Antibody Fv variants against sporulation initiation phosphotransferase F

Target, sporulation initiation phosphotransferase F: MARILLVDDEPSVRLFYSAVLADEGYDVVEAPSGAEALRLLDAEPPDLIVLDIRLRSQSGLELLQHIASHPARVPVIILTAYASFQDDYTTWLAESYVLKSSDPTEFLAEVHRVLDRRMGRSANLPLRPRNTVSDALFPPSS

Starting Fv, with VH and VL each numbered sequentially: VH: QVQLVQSGAEVKKPGASVKVSCKAFGYISPYTTIHWVRQAPGQGLEWVGWIVFGYRVARYAQKFQGRVTMTRDTSISTAYMELSRLRSDDTAVYYCARMEPFEGAKLDSWGQGTMVTVSS VL: DIQMTQSPSSVSASVGDRVTIACQASQYVDIYLNWYQQRPGKAPQLLIYKADELASGVPSRFSGSGSGTDFTLTINSLQPEDFATYYCQQSGSDPYTFGGGTKLEIK

The two are predicted to dock like this:
Amino acid sequence: MARILLVDDEPSVRLFYSAVLADEGYDVVEAPSGAEALRLLDAEPPDLIVLDIRLRSQSGLELLQHIASHPARVPVIILTAYASFQDDYTTWLAESYVLKSSDPTEFLAEVHRVLDRRMGRSANLPLRPRNTVSDALFPPSS
Amino acid sequence: QVQLVQSGAEVKKPGASVKVSCKAFGYISPYTTIHWVRQAPGQGLEWVGWIVFGYRVARYAQKFQGRVTMTRDTSISTAYMELSRLRSDDTAVYYCARMEPFEGAKLDSWGQGTMVTVSS
Amino acid sequence: DIQMTQSPSSVSASVGDRVTIACQASQYVDIYLNWYQQRPGKAPQLLIYKADELASGVPSRFSGSGSGTDFTLTINSLQPEDFATYYCQQSGSDPYTFGGGTKLEIK
Repeated sequence: MARILLVDDEPSVRLFYSAVLADEGYDVVEAPSGAEALRLLDAEPPDLIVLDIRLRSQSGLELLQHIASHPARVPVIILTAYASFQDDYTTWLAESYVLKSSDPTEFLAEVHRVLDRRMGRSANLPLRPRNTVSDALFPPSS
Repeated sequence: QVQLVQSGAEVKKPGASVKVSCKAFGYISPYTTIHWVRQAPGQGLEWVGWIVFGYRVARYAQKFQGRVTMTRDTSISTAYMELSRLRSDDTAVYYCARMEPFEGAKLDSWGQGTMVTVSS
Repeated sequence: DIQMTQSPSSVSASVGDRVTIACQASQYVDIYLNWYQQRPGKAPQLLIYKADELASGVPSRFSGSGSGTDFTLTINSLQPEDFATYYCQQSGSDPYTFGGGTKLEIK
């Protein structure tokens, strides 16, 4: 059972996405802040981090840089209300950039795809190149 | 503004089930969660669970897991809570309440309450 | 689950008095603490959310403060309609647990 760390400072948003993920069979750990997210990452690295880059107490882009440099190499999906950050080079450290929506279909598709790749299904992954922003967020030079 | 109107009082015997409705008047977004909170006579508030209105995603307090089911029918803007295998200590007023999306995880609109009495 | 402890469990006061009610969370909840007022025979009503934000229509004699684990509701210049039971609720982590309540009675 894959373990997902959900980082968002808005409890009602965390509640919604945590429930959506749990119904898919994932084990969800919540962090309301970047500090808590880093503590949880250090204590027991998850299989995936879902991160809102707009956090009250810390820039989510700065948090993304810290996560990307962490030895556990945990993949990140950005899940945020703000499309304007897609042009920031720092977001290229994430596997995907997904906008928040009451329809979680795109979000869940990205979660499944990223976790399938991590679990060693790479021989079947190049069936179709992905042209989404998510495929561009881990440039080879990182 | 959203107004929540609940179904009427119920009297049940131990072992039966009860289904309480909560109809919303006004706009409810797909993210909105409907929470169920109960209050035994002379006691405090106890959270039962919630359901996401736009989806059939629900969570229950562990003490009710296996006995409670929350559903909704978006075509009539109505949420439901069904509690089975009723016991006398389930006697309480059951409230539904709305959590406004993206506004601080607060219960800003409450139904009037539904008294459920469980007695032999 | 995060345990919420309210104190006192009841308080007697007179119209015009200043009353404070305390709420303590067993774990850090940041600012995500709500206060509700419940008059006898009525549903609870939201008073304060995010520790110190007044809900729409709530008189300014109500105020909230605190962060982390320790929170306070203050009622300045108590009015007859303020005699009710008050509940805190943490909303920082699911399940969103309530305090035991504080009954405010007329002296």

All structures and binding outcomes below were predicted by computer, and none was measured.

1. VH V57→F changed a CDR-H2 valine that lay against target helix residues A19 and D23. The predicted verdict was destabilizing for binding, and the parent was kept. The phenylalanine could not be placed reliably, so its contacts were unknown. The ring may have been too bulky for a spot that accommodated valine.

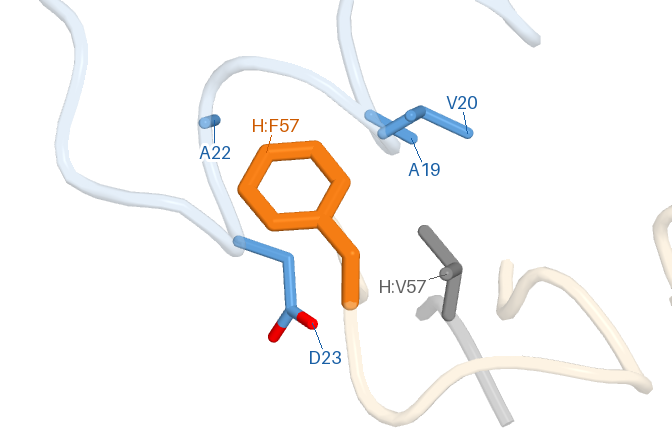
VH V57→F, with the old side chain in gray, the new one in orange, and target A19, V20, A22 and D23 in blue. Throughout, dashed lines are the polar contacts of just the one model drawn; only those that persist from model to model count as bonds in the text.

2. VH P101→A replaced a CDR-H3 proline that only grazed target S12. The mutant was predicted to bind the target far better and became the parent. The backbone of VH A101 hydrogen-bonded to target S12. Elsewhere, VH Y31 gained a hydrogen bond to the target S102 backbone, and VL D94 met target L15. Proline lacks an amide hydrogen and restricts the backbone, so its removal probably let the loop engage the helix.

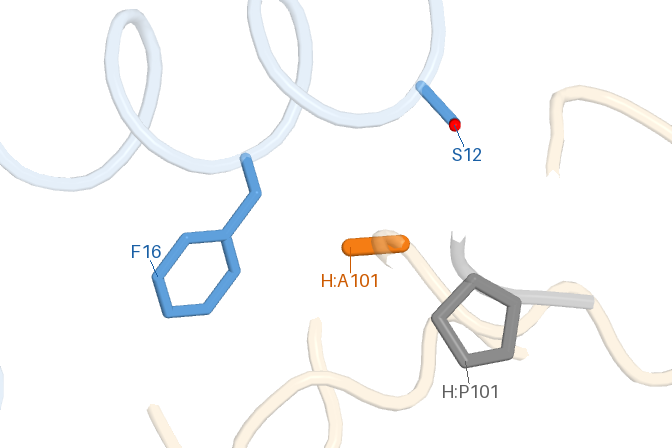
VH P101→A, shown with target S12 and F16.

3. VH Y31→W exchanged a CDR-H1 tyrosine that contacted target F16 and P104 and hydrogen-bonded to the target S102 backbone. Predicted recognition of the target was poorer than in the parent, which was retained. Tryptophan rested against target F16 and S102, without the hydrogen bond or the P104 contact. The larger ring probably fitted this space less well.

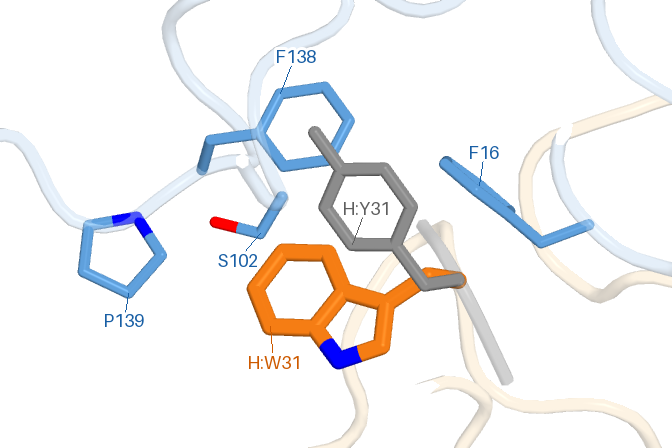
VH Y31→W, with the old binder overlaid on the new pose, beside target F16, S102, F138 and P139.

4. VH T33→I altered a CDR-H1 threonine in marginal contact with target L15. The substitution yielded a tighter predicted binder and was carried forward. Isoleucine packed against target L15, and VH Y31 gained a hydrogen bond to the target D103 backbone. A longer, nonpolar side chain likely suited the leucine better than threonine did.

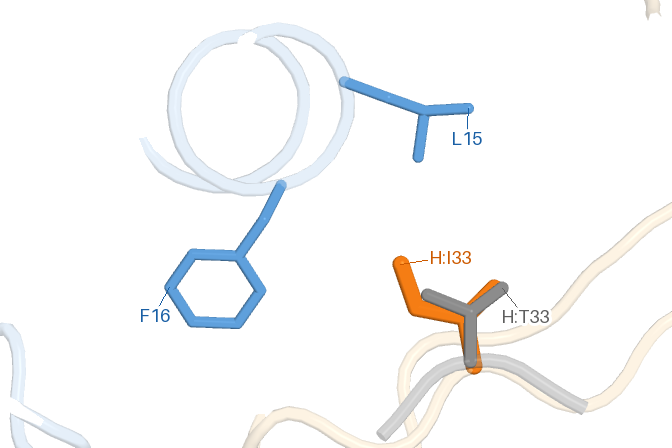
VH T33→I, shown with target L15 and F16.

5. VH A105→S added a hydroxyl to a CDR-H3 alanine that touched target P11 and S12 and bonded to S12 through its backbone. The computed verdict was neutral for binding, and the parent stood. Serine kept both interactions with target S12 but lost P11, and the bond from VH Y31 to target D103 also disappeared. The preserved backbone bond may have mattered more than the choice between these small side chains.

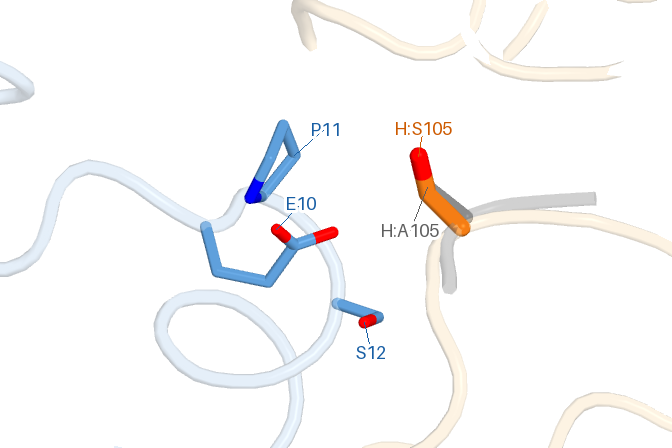
VH A105→S, shown with target E10, P11 and S12.

6. VL Y32→N replaced a CDR-L1 tyrosine that hydrogen-bonded to the target D9 backbone and lay against target P11. The mutant was predicted to bind about as well as the parent and was not adopted. Asparagine still contacted target P11 but made no bond to D9, suggesting that this bond contributed little on balance.

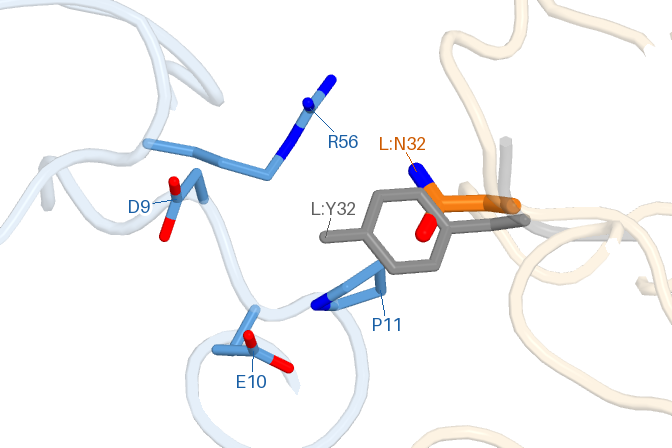
VL Y32→N, shown with target D9, E10, P11 and R56.

7. VH Y27→F removed the hydroxyl from a CDR-H1 tyrosine that brushed target S141. Modelled recognition was about equal to that of the parent, which was kept. Phenylalanine had no consistent contact with the target. The position was probably too peripheral for the hydroxyl to matter.

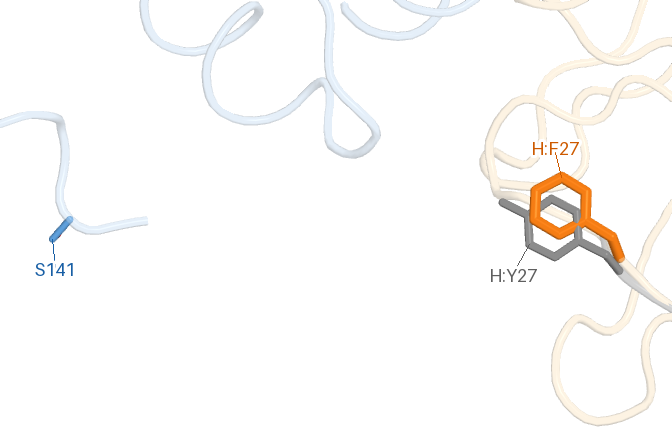
VH Y27→F, shown with target S141.

8. VL Y32→H changed the tyrosine that bonded to the target D9 backbone and touched target P11. The substitution yielded a binder predicted to be roughly equivalent to the parent, and tyrosine stayed. Like asparagine, histidine kept only the contact with target P11. That packing appeared to be within reach of quite different side chains.

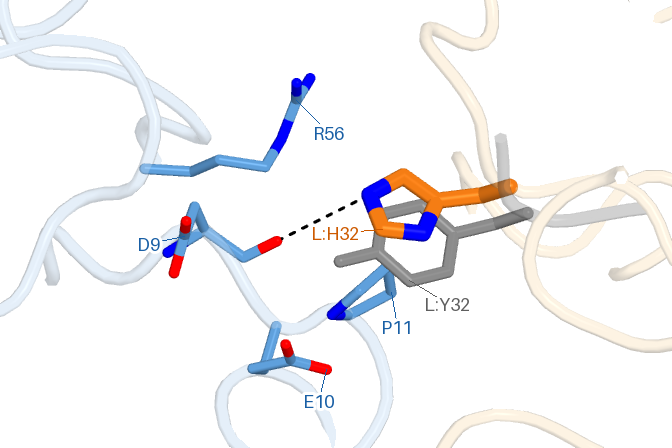
VL Y32→H, shown with target D9, E10, P11 and R56.

9. VL G92→M put a side chain on a CDR-L3 glycine whose backbone hydrogen-bonded to target R14. The predicted effect on binding was neutral, so the parent was unchanged. Methionine preserved the bond and reached target P32, and the pose shifted. VH F102 gained contacts with target F16 and S101, while VH Y31 lost its packing against target S101 and its bonds to the S101 and S102 backbones. These gains and losses may have cancelled.

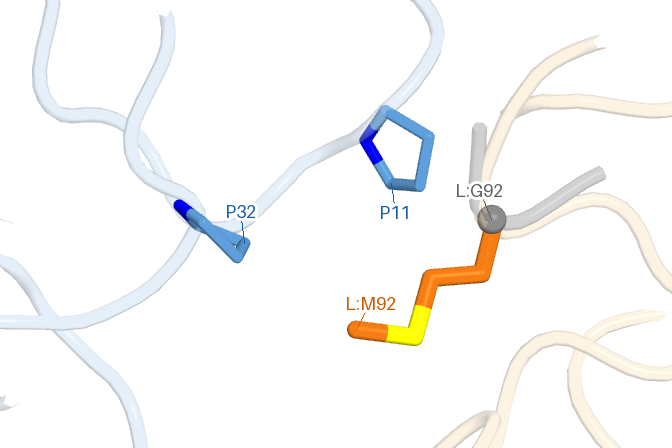
VL G92→M, shown with target P11 and P32.

10. VH G104→L replaced a CDR-H3 glycine that scarcely reached target S12. The mutant was predicted to bind the target worse and was set aside. Leucine made only glancing contact with target E10 and S12, and the salt bridge between VL K50 and target E10 was lost. Nonpolar bulk probably disturbed this charged pair while offering little packing in return.

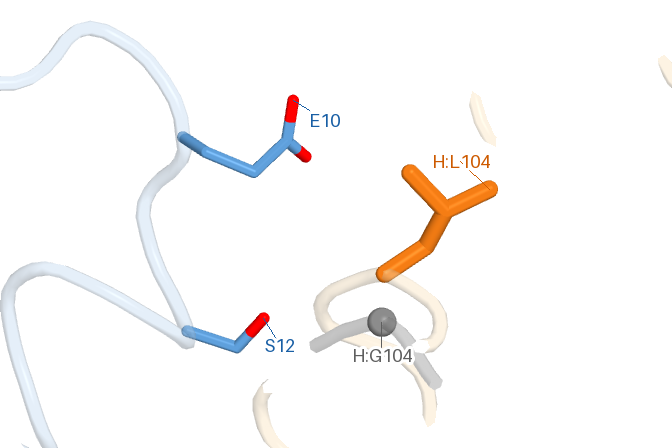
VH G104→L, shown with target E10 and S12.

11. VH M99→L exchanged a CDR-H3 methionine that rested against target S12. Predicted recognition was about the same as in the parent, and methionine was retained. The shorter, branched leucine only skimmed target S12, which suggested that close packing from this position was dispensable.

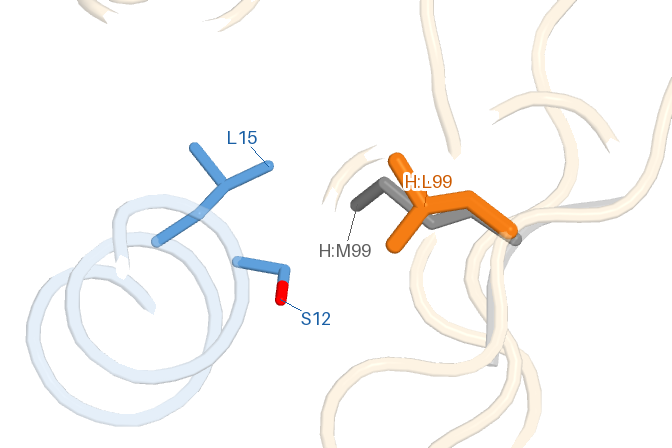
VH M99→L, shown with target S12 and L15.

12. VH A101→G removed the methyl group from the CDR-H3 alanine that contacted target F16 and bonded to target S12 through its backbone. This yielded a far looser predicted binder, and the parent was kept. Glycine held no stable target contact. VH A105 also lost its bond to target S12, VH F102 its contact with target Y17, and VH Y31 its bond to target D103. Glycine has the amide hydrogen that proline lacks, so that alone seemed insufficient. Alanine probably also supplied useful packing and kept the loop from becoming too flexible.

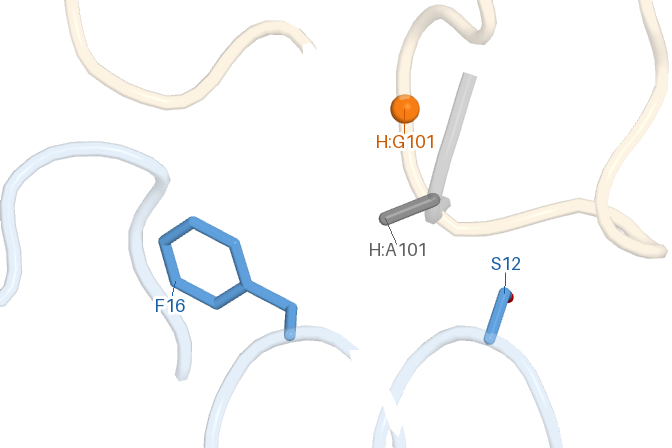
VH A101→G, shown with target S12 and F16.

13. VH Y55→H changed a CDR-H2 tyrosine that lay against target V20, D23 and P104. The computed verdict was neutral for binding, and the substitution was not carried forward. Histidine still touched target V20 and D23 and added a hydrogen bond to D23, but no longer reached P104. The bond from VH Y31 to target D103 was also lost. The new polar contact may have offset these losses.

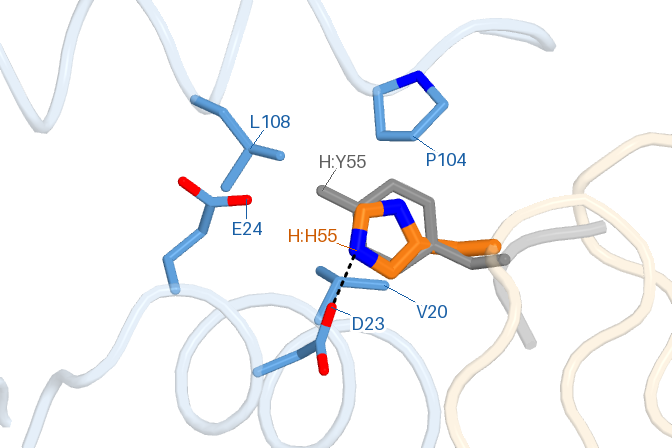
VH Y55→H, shown with target V20, D23, E24, P104 and L108.

14. VH Y31→Q replaced the CDR-H1 tyrosine, which in this parent touched target F16, S101 and S102 and hydrogen-bonded to the target backbone at S101, S102 and D103. The mutant was predicted to bind about as well, and the parent stood. Glutamine contacted target F16 and S102 with none of those bonds. VH F102 gained target F16 and S101 but lost K100, and VH R59 formed a salt bridge with target E30. The new contacts plausibly compensated for those of the tyrosine.

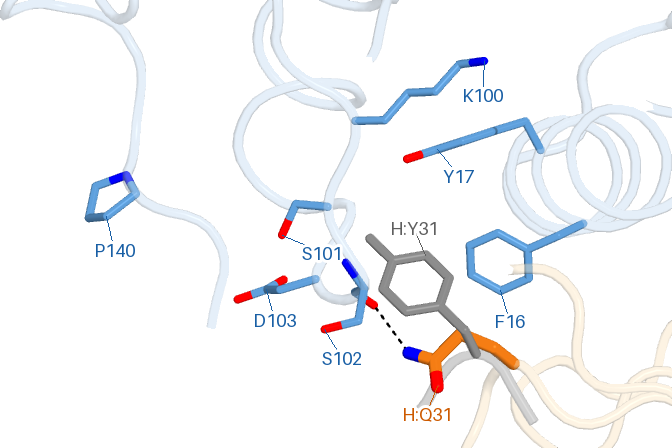
VH Y31→Q, shown with target residues including F16, K100, S101, S102 and D103.

15. VH Y31→S put a small polar residue in place of the same tyrosine, which contacted target F16 and the S101–D103 stretch. Predicted recognition improved over the parent, and the substitution was kept. Serine touched target F16 and S102 without the backbone bonds. VH A101 gained packing against target S12, and VH F102 against target F16 and S101, while VH W50 lost target A19. Unlike in the glutamine mutant, VH F102 also held on to target K100. A small residue may have given CDR-H3 room to settle, consistent with tryptophan ranking below tyrosine and glutamine about level with it.

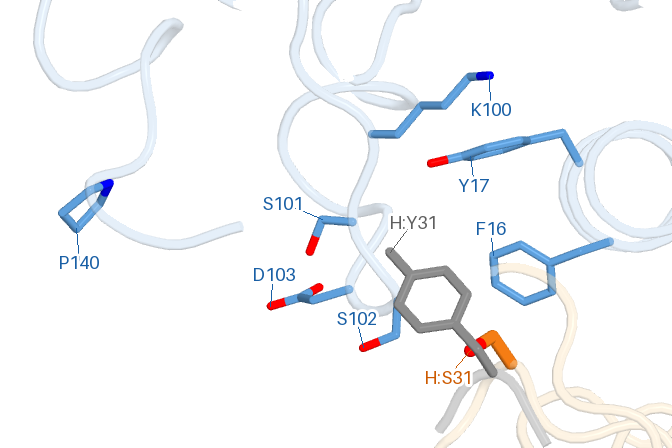
VH Y31→S, shown with target residues including F16, K100, S101, S102 and D103.

The best design overall carried VH Y31→S/T33→I/P101→A. It was predicted to bind far better than the starting Fv, and its interface was modelled with confidence.

Final sequence: VH: QVQLVQSGAEVKKPGASVKVSCKAFGYISPSTIIHWVRQAPGQGLEWVGWIVFGYRVARYAQKFQGRVTMTRDTSISTAYMELSRLRSDDTAVYYCARMEAFEGAKLDSWGQGTMVTVSS VL: DIQMTQSPSSVSASVGDRVTIACQASQYVDIYLNWYQQRPGKAPQLLIYKADELASGVPSRFSGSGSGTDFTLTINSLQPEDFATYYCQQSGSDPYTFGGGTKLEIK

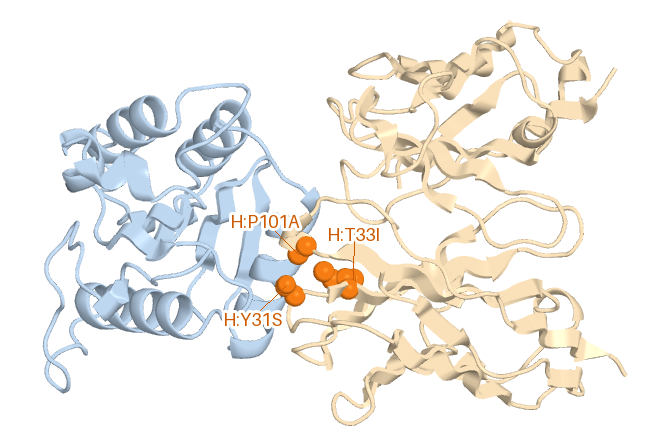
The whole final complex, with the target in pale blue, the binder in pale orange and the side chains of VH Y31→S/T33→I/P101→A as orange spheres.

The predictions favored a binder that covered the target helix from P11 to D23 and reached the loop around target K100–S102. CDR-H3 was central, with VH A101 and A105 bonding to target S12 through their backbones and the aromatic VH F102 spanning helix and loop. Alanine was strongly preferred at VH 101, while alanine or serine served at VH 105. In CDR-H1, the predictions favored a small serine at VH 31 and a nonpolar isoleucine at VH 33, which joined VH W50 and VL Y96 around target L15.

VH V52, Y55 and V57 covered the helix farther along. Salt bridges linked VL D30 to target R56 and VL K50 to target E10, although neither binder residue was varied. VH 27, 55 and 99 and VL 32 and 92 tolerated the substitutions tried, without predicted gain. The predictions argued against proline or glycine at VH 101, and against added bulk in the form of tryptophan at VH 31, phenylalanine at VH 57 or leucine at VH 104.